An aspartate on a strand of the target, a bacterial tRNA-binding domain-containing protein, puts a negative charge among the hydrophobic side chains and loop backbone of the binding site. The binder is a nanobody (VHH). Nothing here is measured in a lab: the structures are computed, and each effect is judged from the predicted interface.

Target sequence: MTYAVEVVFEIDRNGYDEAATLVAGDVGGHEFPNSGKEFIEVVNGDASPINVTIITPGLVDGQAIGDRVVVVPATDRTKIGPFPPEKYNNANGMVQFDLSAITSVTLGVFSY

Starting nanobody: QVQLVETGGGLVQAGGSLRLSCAASGSTLSILRVGWFRQAPGKEREFVATIFWNVDVTYYADSVKGRFTISRDNGKNMVYLQMHSLKPEDTAIYYCAARLRGSTSGRLDFDYWGQGTQVTVSS

Co-folded model of the target and the binder:
Amino acid sequence: MTYAVEVVFEIDRNGYDEAATLVAGDVGGHEFPNSGKEFIEVVNGDASPINVTIITPGLVDGQAIGDRVVVVPATDRTKIGPFPPEKYNNANGMVQFDLSAITSVTLGVFSY
Amino acid sequence: QVQLVETGGGLVQAGGSLRLSCAASGSTLSILRVGWFRQAPGKEREFVATIFWNVDVTYYADSVKGRFTISRDNGKNMVYLQMHSLKPEDTAIYYCAARLRGSTSGRLDFDYWGQGTQVTVSS
């Protein structure tokens, strides 16, 4: 099961239609190309909170430390970022994140 | 270089409980997450549950939610699968697997595998 590759939507002064850009959460997780300017928006339409886990692919300061876990509350939404590339990029220049549940979950990746 | 050894398999009646253990050794600081998979005769291996090594985040297949619990004890380099309300359909060889950090493969792709332990649920 592979990570779903997300298109990064650049936000400019003219704005963007958020509803048209969000995609359904994928059981395989998601990944996006990261330059350090990107953030994720996760919309949780479910009655239970979910965890978004952002993978730290290497060792930080010579040690494995916990991955970044962000709780998205029930019936709420959360913007997550930034992602310094030296900490979060894998060998392909991608940031990977997992969802603890996908029911009624949508998300998008944006940059400014 | 991670080695994984499963124990705790056996024969149990339907409705019963069993706890599987997975002992990890070697480069355990490099582990991102550990998972349990199972394979019944004549079927493809299927995902059961996974837990992150360094954070308490779990994920379960729909077929086992509410009946199975994955947990870990990093001080002992152990991962457990507590199984309750077992059904004949849960009969399979259960495998422990580890995914290392730095892998670019998919969420449920794992790098190292144990030899497996047989679980048999009689009706």
């Amino acid at each position: 099961m592979t990570y779903a590759v997300e298109v990064v939507f650049e936000i400019d002064r003219n704005g963007y239609d958020e509803a048209a850009t969000l995609v359904a959460g994928d059981v395989g997780g998601h990944e996006f190309p990261n330059s350090g300017k990107e953030f994720i928006e996760v919309v949780n339409g479910d009655a239970s909170p979910i965890n978004v886990t952002i993978i730290t692919p290497g060792l930080v300061d010579g040690q494995a430390i916990g991955d970044r876990v962000v709780v998205v509350p029930a019936t709420d939404r959360t913007k997550i970022g930034p992602f310094p590339p030296e900490k979060y990029n894998n060998a392909n220049g991608m940031v990977q994140f997992d969802l603890s549940a996908i029911t009624s979950v949508t998300l998008g990746v944006f940059s400014y | 270089q991670v080695q994984l050894v499963e124990t705790g398999g056996g024969l149990v009646q339907a409705g019963g409980s069993l706890r599987l253990s997975c002992a990890a050794s070697g480069s355990t600081l490099s582990i991102l997450r550990v998972g349990w998979f199972r394979q019944a005769p004549g079927k493809e291996r299927e995902f059961v549950a996974t837990i992150f090594w360094n954070v308490d985040v779990t994920y379960y297949a729909d077929s086992v939610k509410g009946r199975f619990t994955i947990s870990r004890d990093n001080g002992k380099n152990m991962v457990y699968l507590q199984m309750h309300s077992l059904k004949p359909e849960d009969t399979a060889i259960y495998y422990c697997a580890a995914r290392l950090r730095g892998s670019t493969s998919g969420r449920l792709d794992f790098d190292y595998w144990g030899q497996g332990t047989q679980v048999t649920v009689s009706s």

Numbering runs sequentially along each chain, not by an antibody scheme, and residues are the binder's unless marked as the target's. The aspartate is target D98, initially paired with R33 of CDR1 and R107 of CDR3. R101 pairs with target D67, while CDR2 lies over target T53, I55 and V69. Each variant is made from, and compared with, the parent sequence, meaning the best design so far.

## Variant 1

F52I/G106R appears strongly detrimental to predicted binding. In the parent sequence, the F52 ring in CDR2 rests against target T53, I55 and D67, and G106 in CDR3 grazes the target's N-terminus. The variant cannot be placed reliably on the target, so the cause is an inference: isoleucine may cover the patch poorly, or arginine may not fit where glycine does.

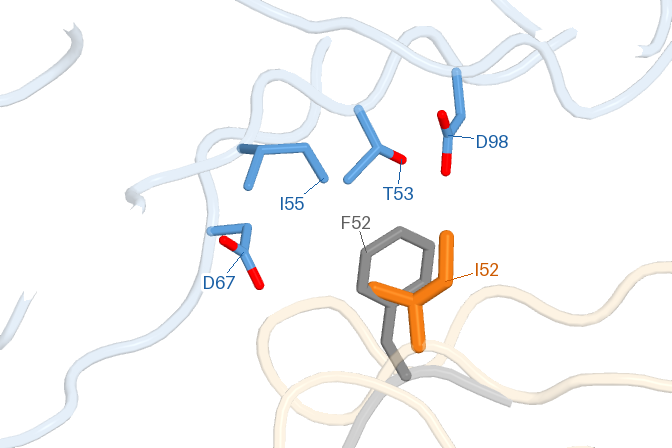
F52I laid onto the parent pose, with the old side chain gray, the new one orange, and target T53, I55, D67 and D98 blue. These views use one predicted model apiece and draw its polar contacts as dashes; the discussion ignores those that don't recur across predictions.

## Variant 2

Against the parent sequence, the F52I/D109N variant loses heavily on predicted affinity. D109 in CDR3 only brushes target M1, and asparagine removes its charge. No dependable complex emerges. The missing F52 ring, shared with the previous variant, is the likelier cause, though neither variant isolates it.

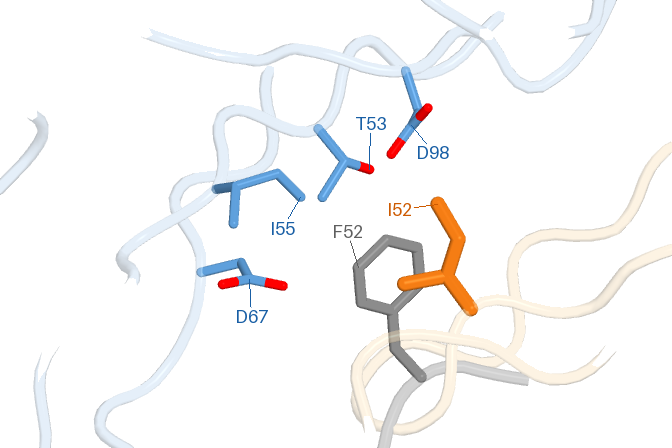
F52I beside target T53, I55, D67 and D98.

## Variant 3

Applied to this binder, R33Y/G106Q is predicted to be highly detrimental to binding the target. R33 hydrogen-bonds to target Y3 and forms a salt bridge with target D98, while G106 skims target M1, T2 and Y3. The variant's placement is uncertain. A rigid ring may be awkward at position 33, or CDR3 may need glycine's backbone freedom at 106.

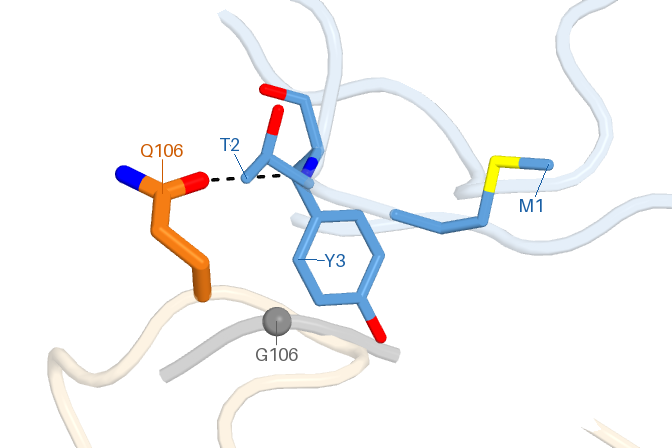
G106Q beside target M1, T2 and Y3.

## Variant 4

R101L/R107F appears very damaging to modelled binding. Besides their salt bridges, both CDR3 arginines hydrogen-bond to target backbone: R101 at target T56, and R107 at target V27 and L99. Leucine and phenylalanine side chains offer neither charge nor hydrogen-bond donors, which plausibly explains why no clear binding mode remains.

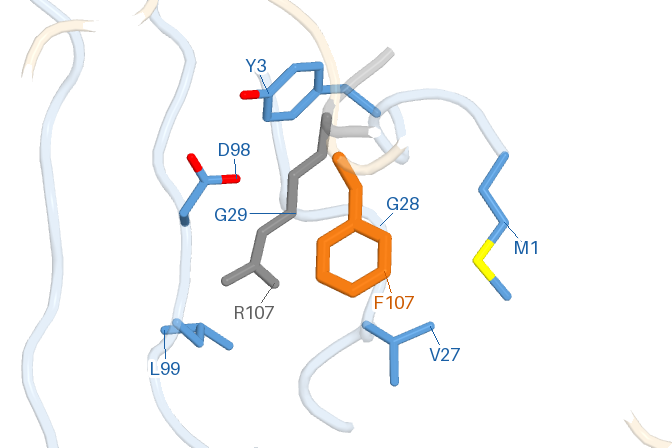
R107F among target Y3, V27, G28, D98 and L99.

## Variant 5

The N54L/R101T variant falls far behind the parent sequence on expected affinity. N54 in CDR2 lies against target I65, which in principle could suit leucine. Threonine, however, is neutral and probably too short to link target T56 and D67 as R101 does. The new contacts cannot be modelled reliably.

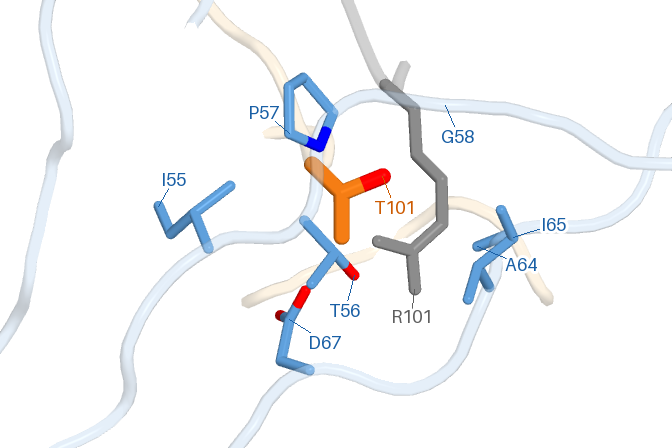
R101T near target T56, P57, I65 and D67.

## Variant 6

In this binder, L29I/V57P is predicted to be beneficial for binding. L29 in CDR1 has no consistent partner, whereas I29 meets target Q63. In CDR2, proline keeps valine's contact with target V69 and adds target N51, while F52 shifts from target D67 to target D98. Proline may also stiffen the loop helpfully, but the credit cannot be divided. Both replacements enter the parent sequence.

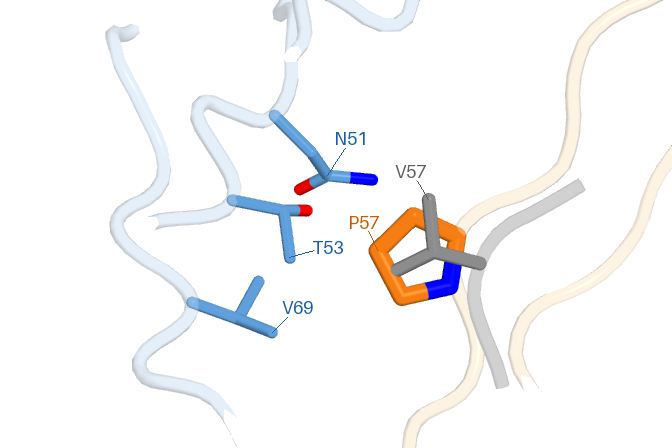
V57P beside target N51, T53 and V69.

## Variant 7

Y59N/G106R appears severely detrimental to computed binding. Y59 in CDR2 leans on target V27, and G106 remains close to the target's N-terminus. The variant has no trustworthy placement. Losing the tyrosine ring could contribute, but another large drop involving G106 casts suspicion on replacing the glycine.

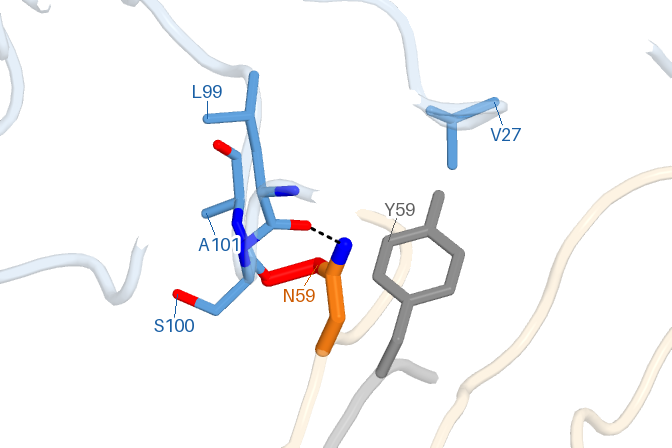
Y59N near target V27, L99 and S100.

## Variant 8

Against the parent sequence, the R101Q/S103H variant loses badly on modelled affinity. R101 now hydrogen-bonds to both the backbone and side chain of target T56 while pairing with target D67, whereas S103 only grazes target Q96. Glutamine can donate hydrogen bonds but cannot form the salt bridge, a possible reason why no convincing complex results.

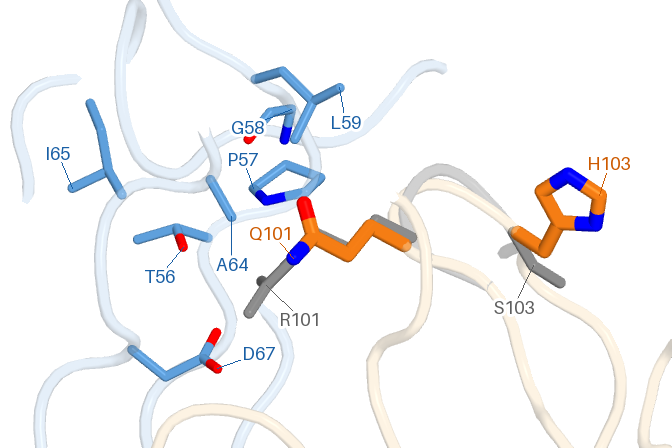
R101Q/S103H laid onto the parent pose, with target T56, P57, G58 and D67.

## Variant 9

V55Y/R101M is predicted to be very harmful to binding the target. V55 in CDR2 sits against target D67 and V69, where tyrosine may be too bulky. Methionine keeps much of R101's length but cannot reproduce its polar links to target T56 and D67. Either replacement could explain why the variant finds no settled position.

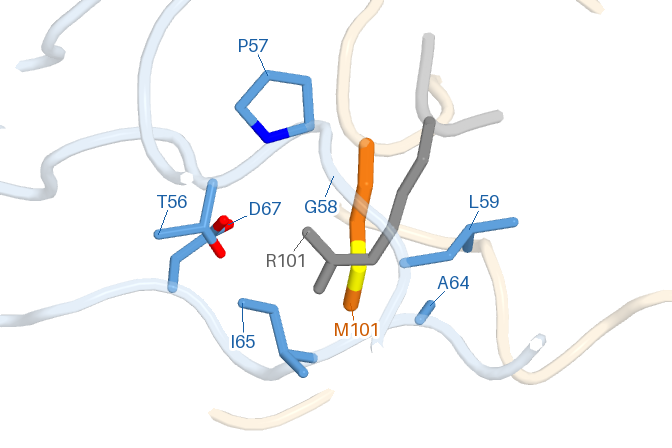
R101M near target T56, P57, I65 and D67.

## Variant 10

T58P/R107K appears sharply detrimental to predicted binding. T58 makes only glancing contact with target S100, but proline there could distort CDR2. Lysine retains R107's charge without the branched guanidinium group that seems suited to joining target D98 with the backbone of target V27 and L99. The modelled complex is too uncertain to distinguish these explanations.

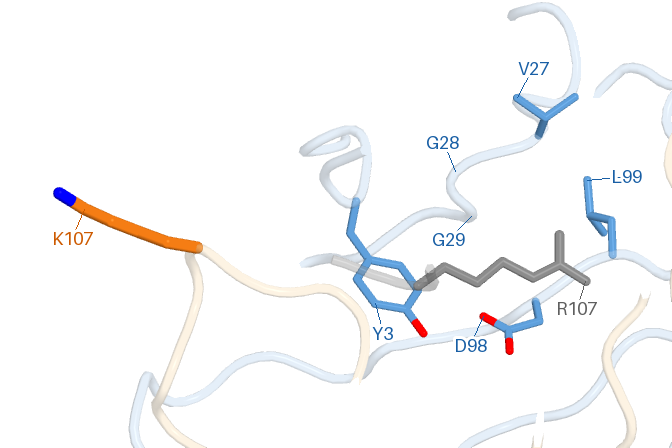
R107K laid onto the parent pose, with target Y3, V27, D98 and L99.

## Variant 11

The G102L/S105T variant trails the parent sequence by a wide margin on computed affinity. G102 forms a backbone-to-backbone hydrogen bond with target P57, and S105 lightly touches target Y3 and Q96. Leucine or the β-branched threonine may disturb how CDR3 lies there, though no reliable structure shows this.

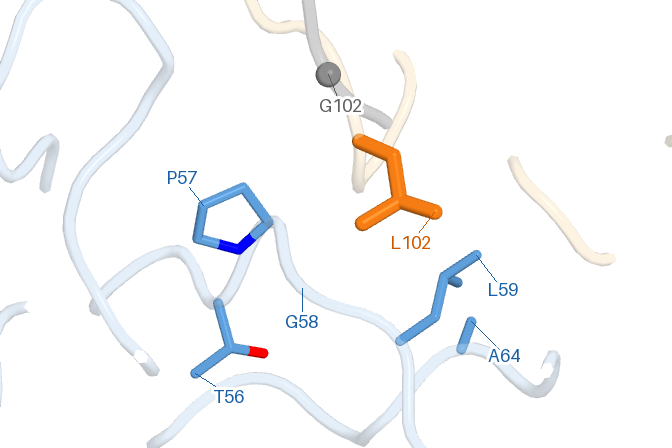
G102L beside target T56, P57, G58 and L59.

## Variant 12

Applied to this binder, R33T/S105R is predicted to improve binding. Threonine gives up R33's bonds to target Y3 and D98 and finds no steady partner. R105 merely brushes target T2 and Y3, where serine brushed target Y3 and Q96.

The gains lie elsewhere: R99 in CDR3 now rests against target Y3 and hydrogen-bonds to it and to target Q96, although F52 loses target I55. A smaller residue at 33 may let R99 move in and ease the crowding of positive charges, but neither replacement is tested alone. Both are carried forward.

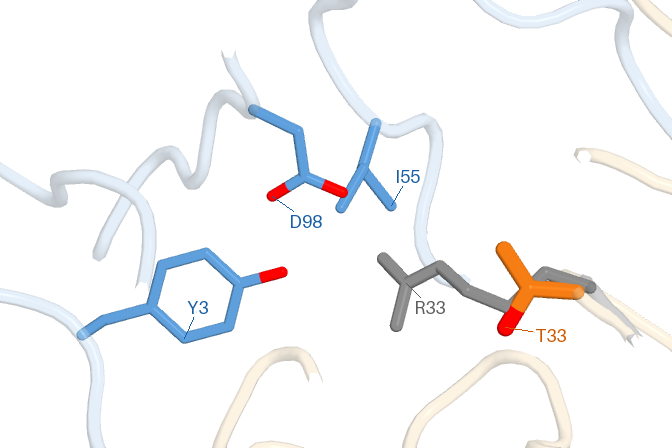
R33T near target Y3, I55 and D98.

## Variant 13

L32I/V55T appears strongly detrimental to modelled binding. I32 keeps leucine's contact with target I55, and T55 keeps target V69 but loses target D67. F52 and R101 gain some packing, yet the hydrogen bonds from R99 to target Q96 and from R101 to the side chain of target T56 disappear. A polar hydroxyl may suit this patch less than valine's methyl, but these modest shifts do not fully explain so large a drop.

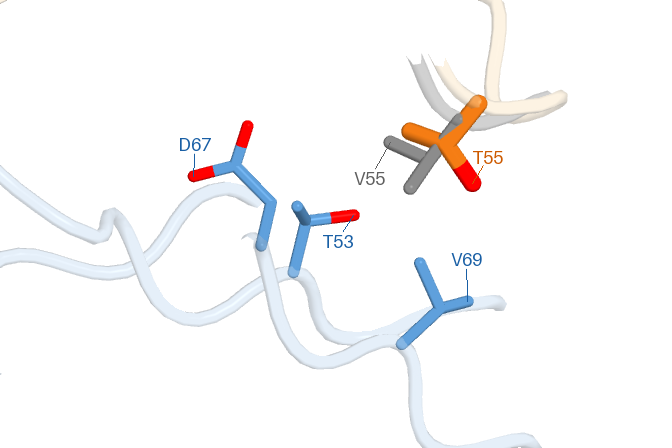
V55T beside target T53, D67 and V69.

## Variant 14

Against the parent sequence, the F52Y/R107L variant loses greatly on predicted affinity. F52 lies against target T53 and D98, where an added hydroxyl may not fit. Leucine cannot supply R107's salt bridge to target D98 or its hydrogen bonds to target V27 and L99. No dependable complex emerges, as with the other replacements of R107.

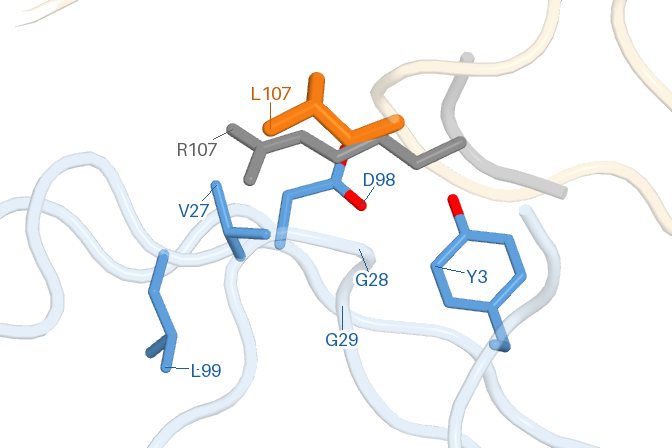
R107L among target Y3, V27, G28, D98 and L99.

## Variant 15

S30A/G102Y is predicted to be detrimental to binding the target. Alanine loses S30's faint contact with target L59. Y102 preserves the backbone bond to target P57, lies against target G58 and L59, and hydrogen-bonds to the latter's backbone. These added contacts do not explain the decline; strain from replacing glycine is one possibility.

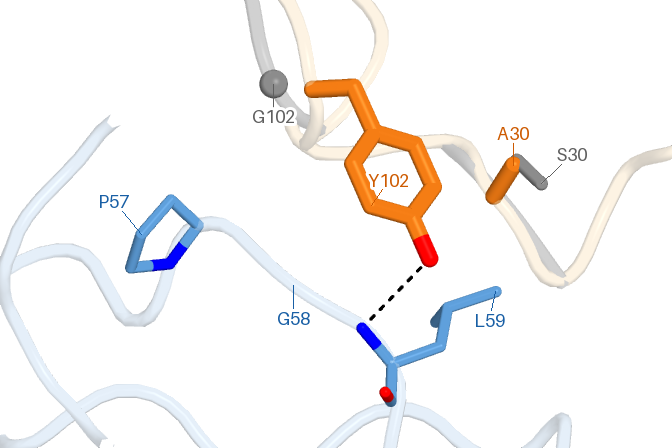
S30A/G102Y with target P57, G58 and L59.

## Variant 16

I29D/R101K appears highly damaging to expected binding. I29 now grazes target L59, G62 and A64, a nonpolar setting for aspartate. Lysine keeps R101's charge but may be unable to engage target T56 and D67 together. The variant cannot be placed with confidence, and either replacement may be responsible.

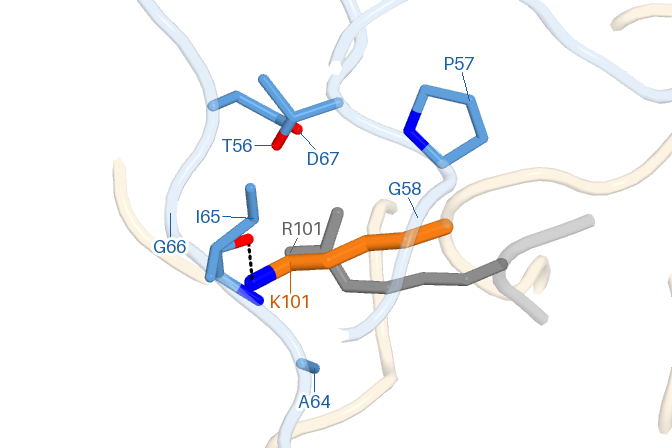
R101K near target T56, P57, I65 and D67.

## Variant 17

Against the parent sequence, the Y59G/T104S variant wins on predicted affinity. Glycine gives up tyrosine's packing against target V27 and S100, only skimming the latter. S104 loses threonine's contact with target N90 but keeps its backbone hydrogen bond to target Q96.

Meanwhile, R99 gains a salt bridge with target D98, R101 meets target P57, and R105 bonds backbone to backbone with target Y3. R99 and R107 stop packing against target Y3, and R99 loses its bond to target Q96. The smaller side chains may together let CDR3 settle differently, and both are kept.

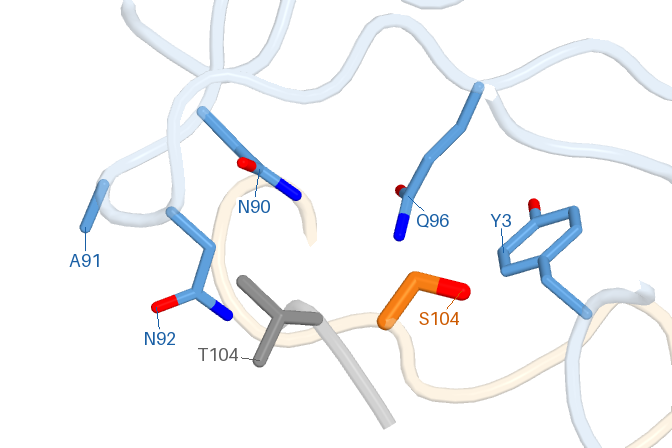
T104S near target Y3, N90 and Q96.

## The resulting design

The best design carries L29I/R33T/V57P/Y59G/T104S/S105R. It is predicted to bind far better than the starting nanobody, and its interface is modelled with confidence.

Final sequence: QVQLVETGGGLVQAGGSLRLSCAASGSTISILTVGWFRQAPGKEREFVATIFWNVDPTGYADSVKGRFTISRDNGKNMVYLQMHSLKPEDTAIYYCAARLRGSSRGRLDFDYWGQGTQVTVSS

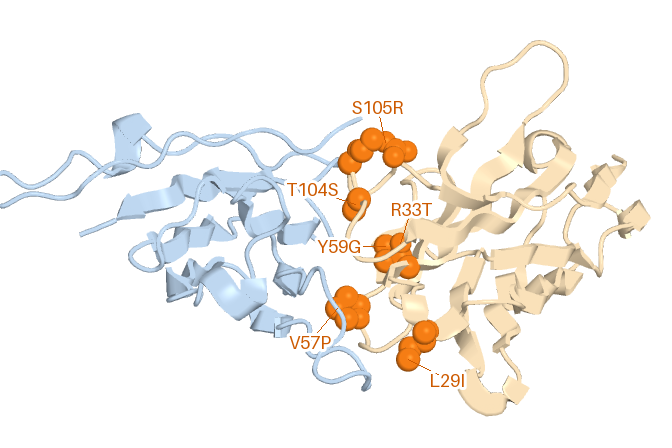
The whole final complex, with the target pale blue, the binder pale orange, and side chains that differ from the start as orange spheres.

## What this target wants

The predictions favor CDR3 arginines that combine contact at the target's aspartates with hydrogen bonds to nearby groups. R101 links target D67 to the backbone of target T56, R99 links target D98 and Y3, and R107 lies against target D98 while bonding to the backbone of target V27, G28 and L99. Between them, the backbones of G102, S104 and R105 hold target P57, Q96 and Y3, respectively.

Beside this polar network, the predictions favor nonpolar side chains: L32 on target I55, F52 on target T53 and D98, and V55 and the binder's P57 on target V69. Smaller residues at 33, 59 and 104 accompany gains even though they give up contacts.

The predictions disfavor replacing R101 or R107, even with lysine, adding side chains at G102 or G106, and altering L32, F52 or V55. Because all replacements come in pairs, these cautions are firmest where different variants agree, above all at R101 and R107.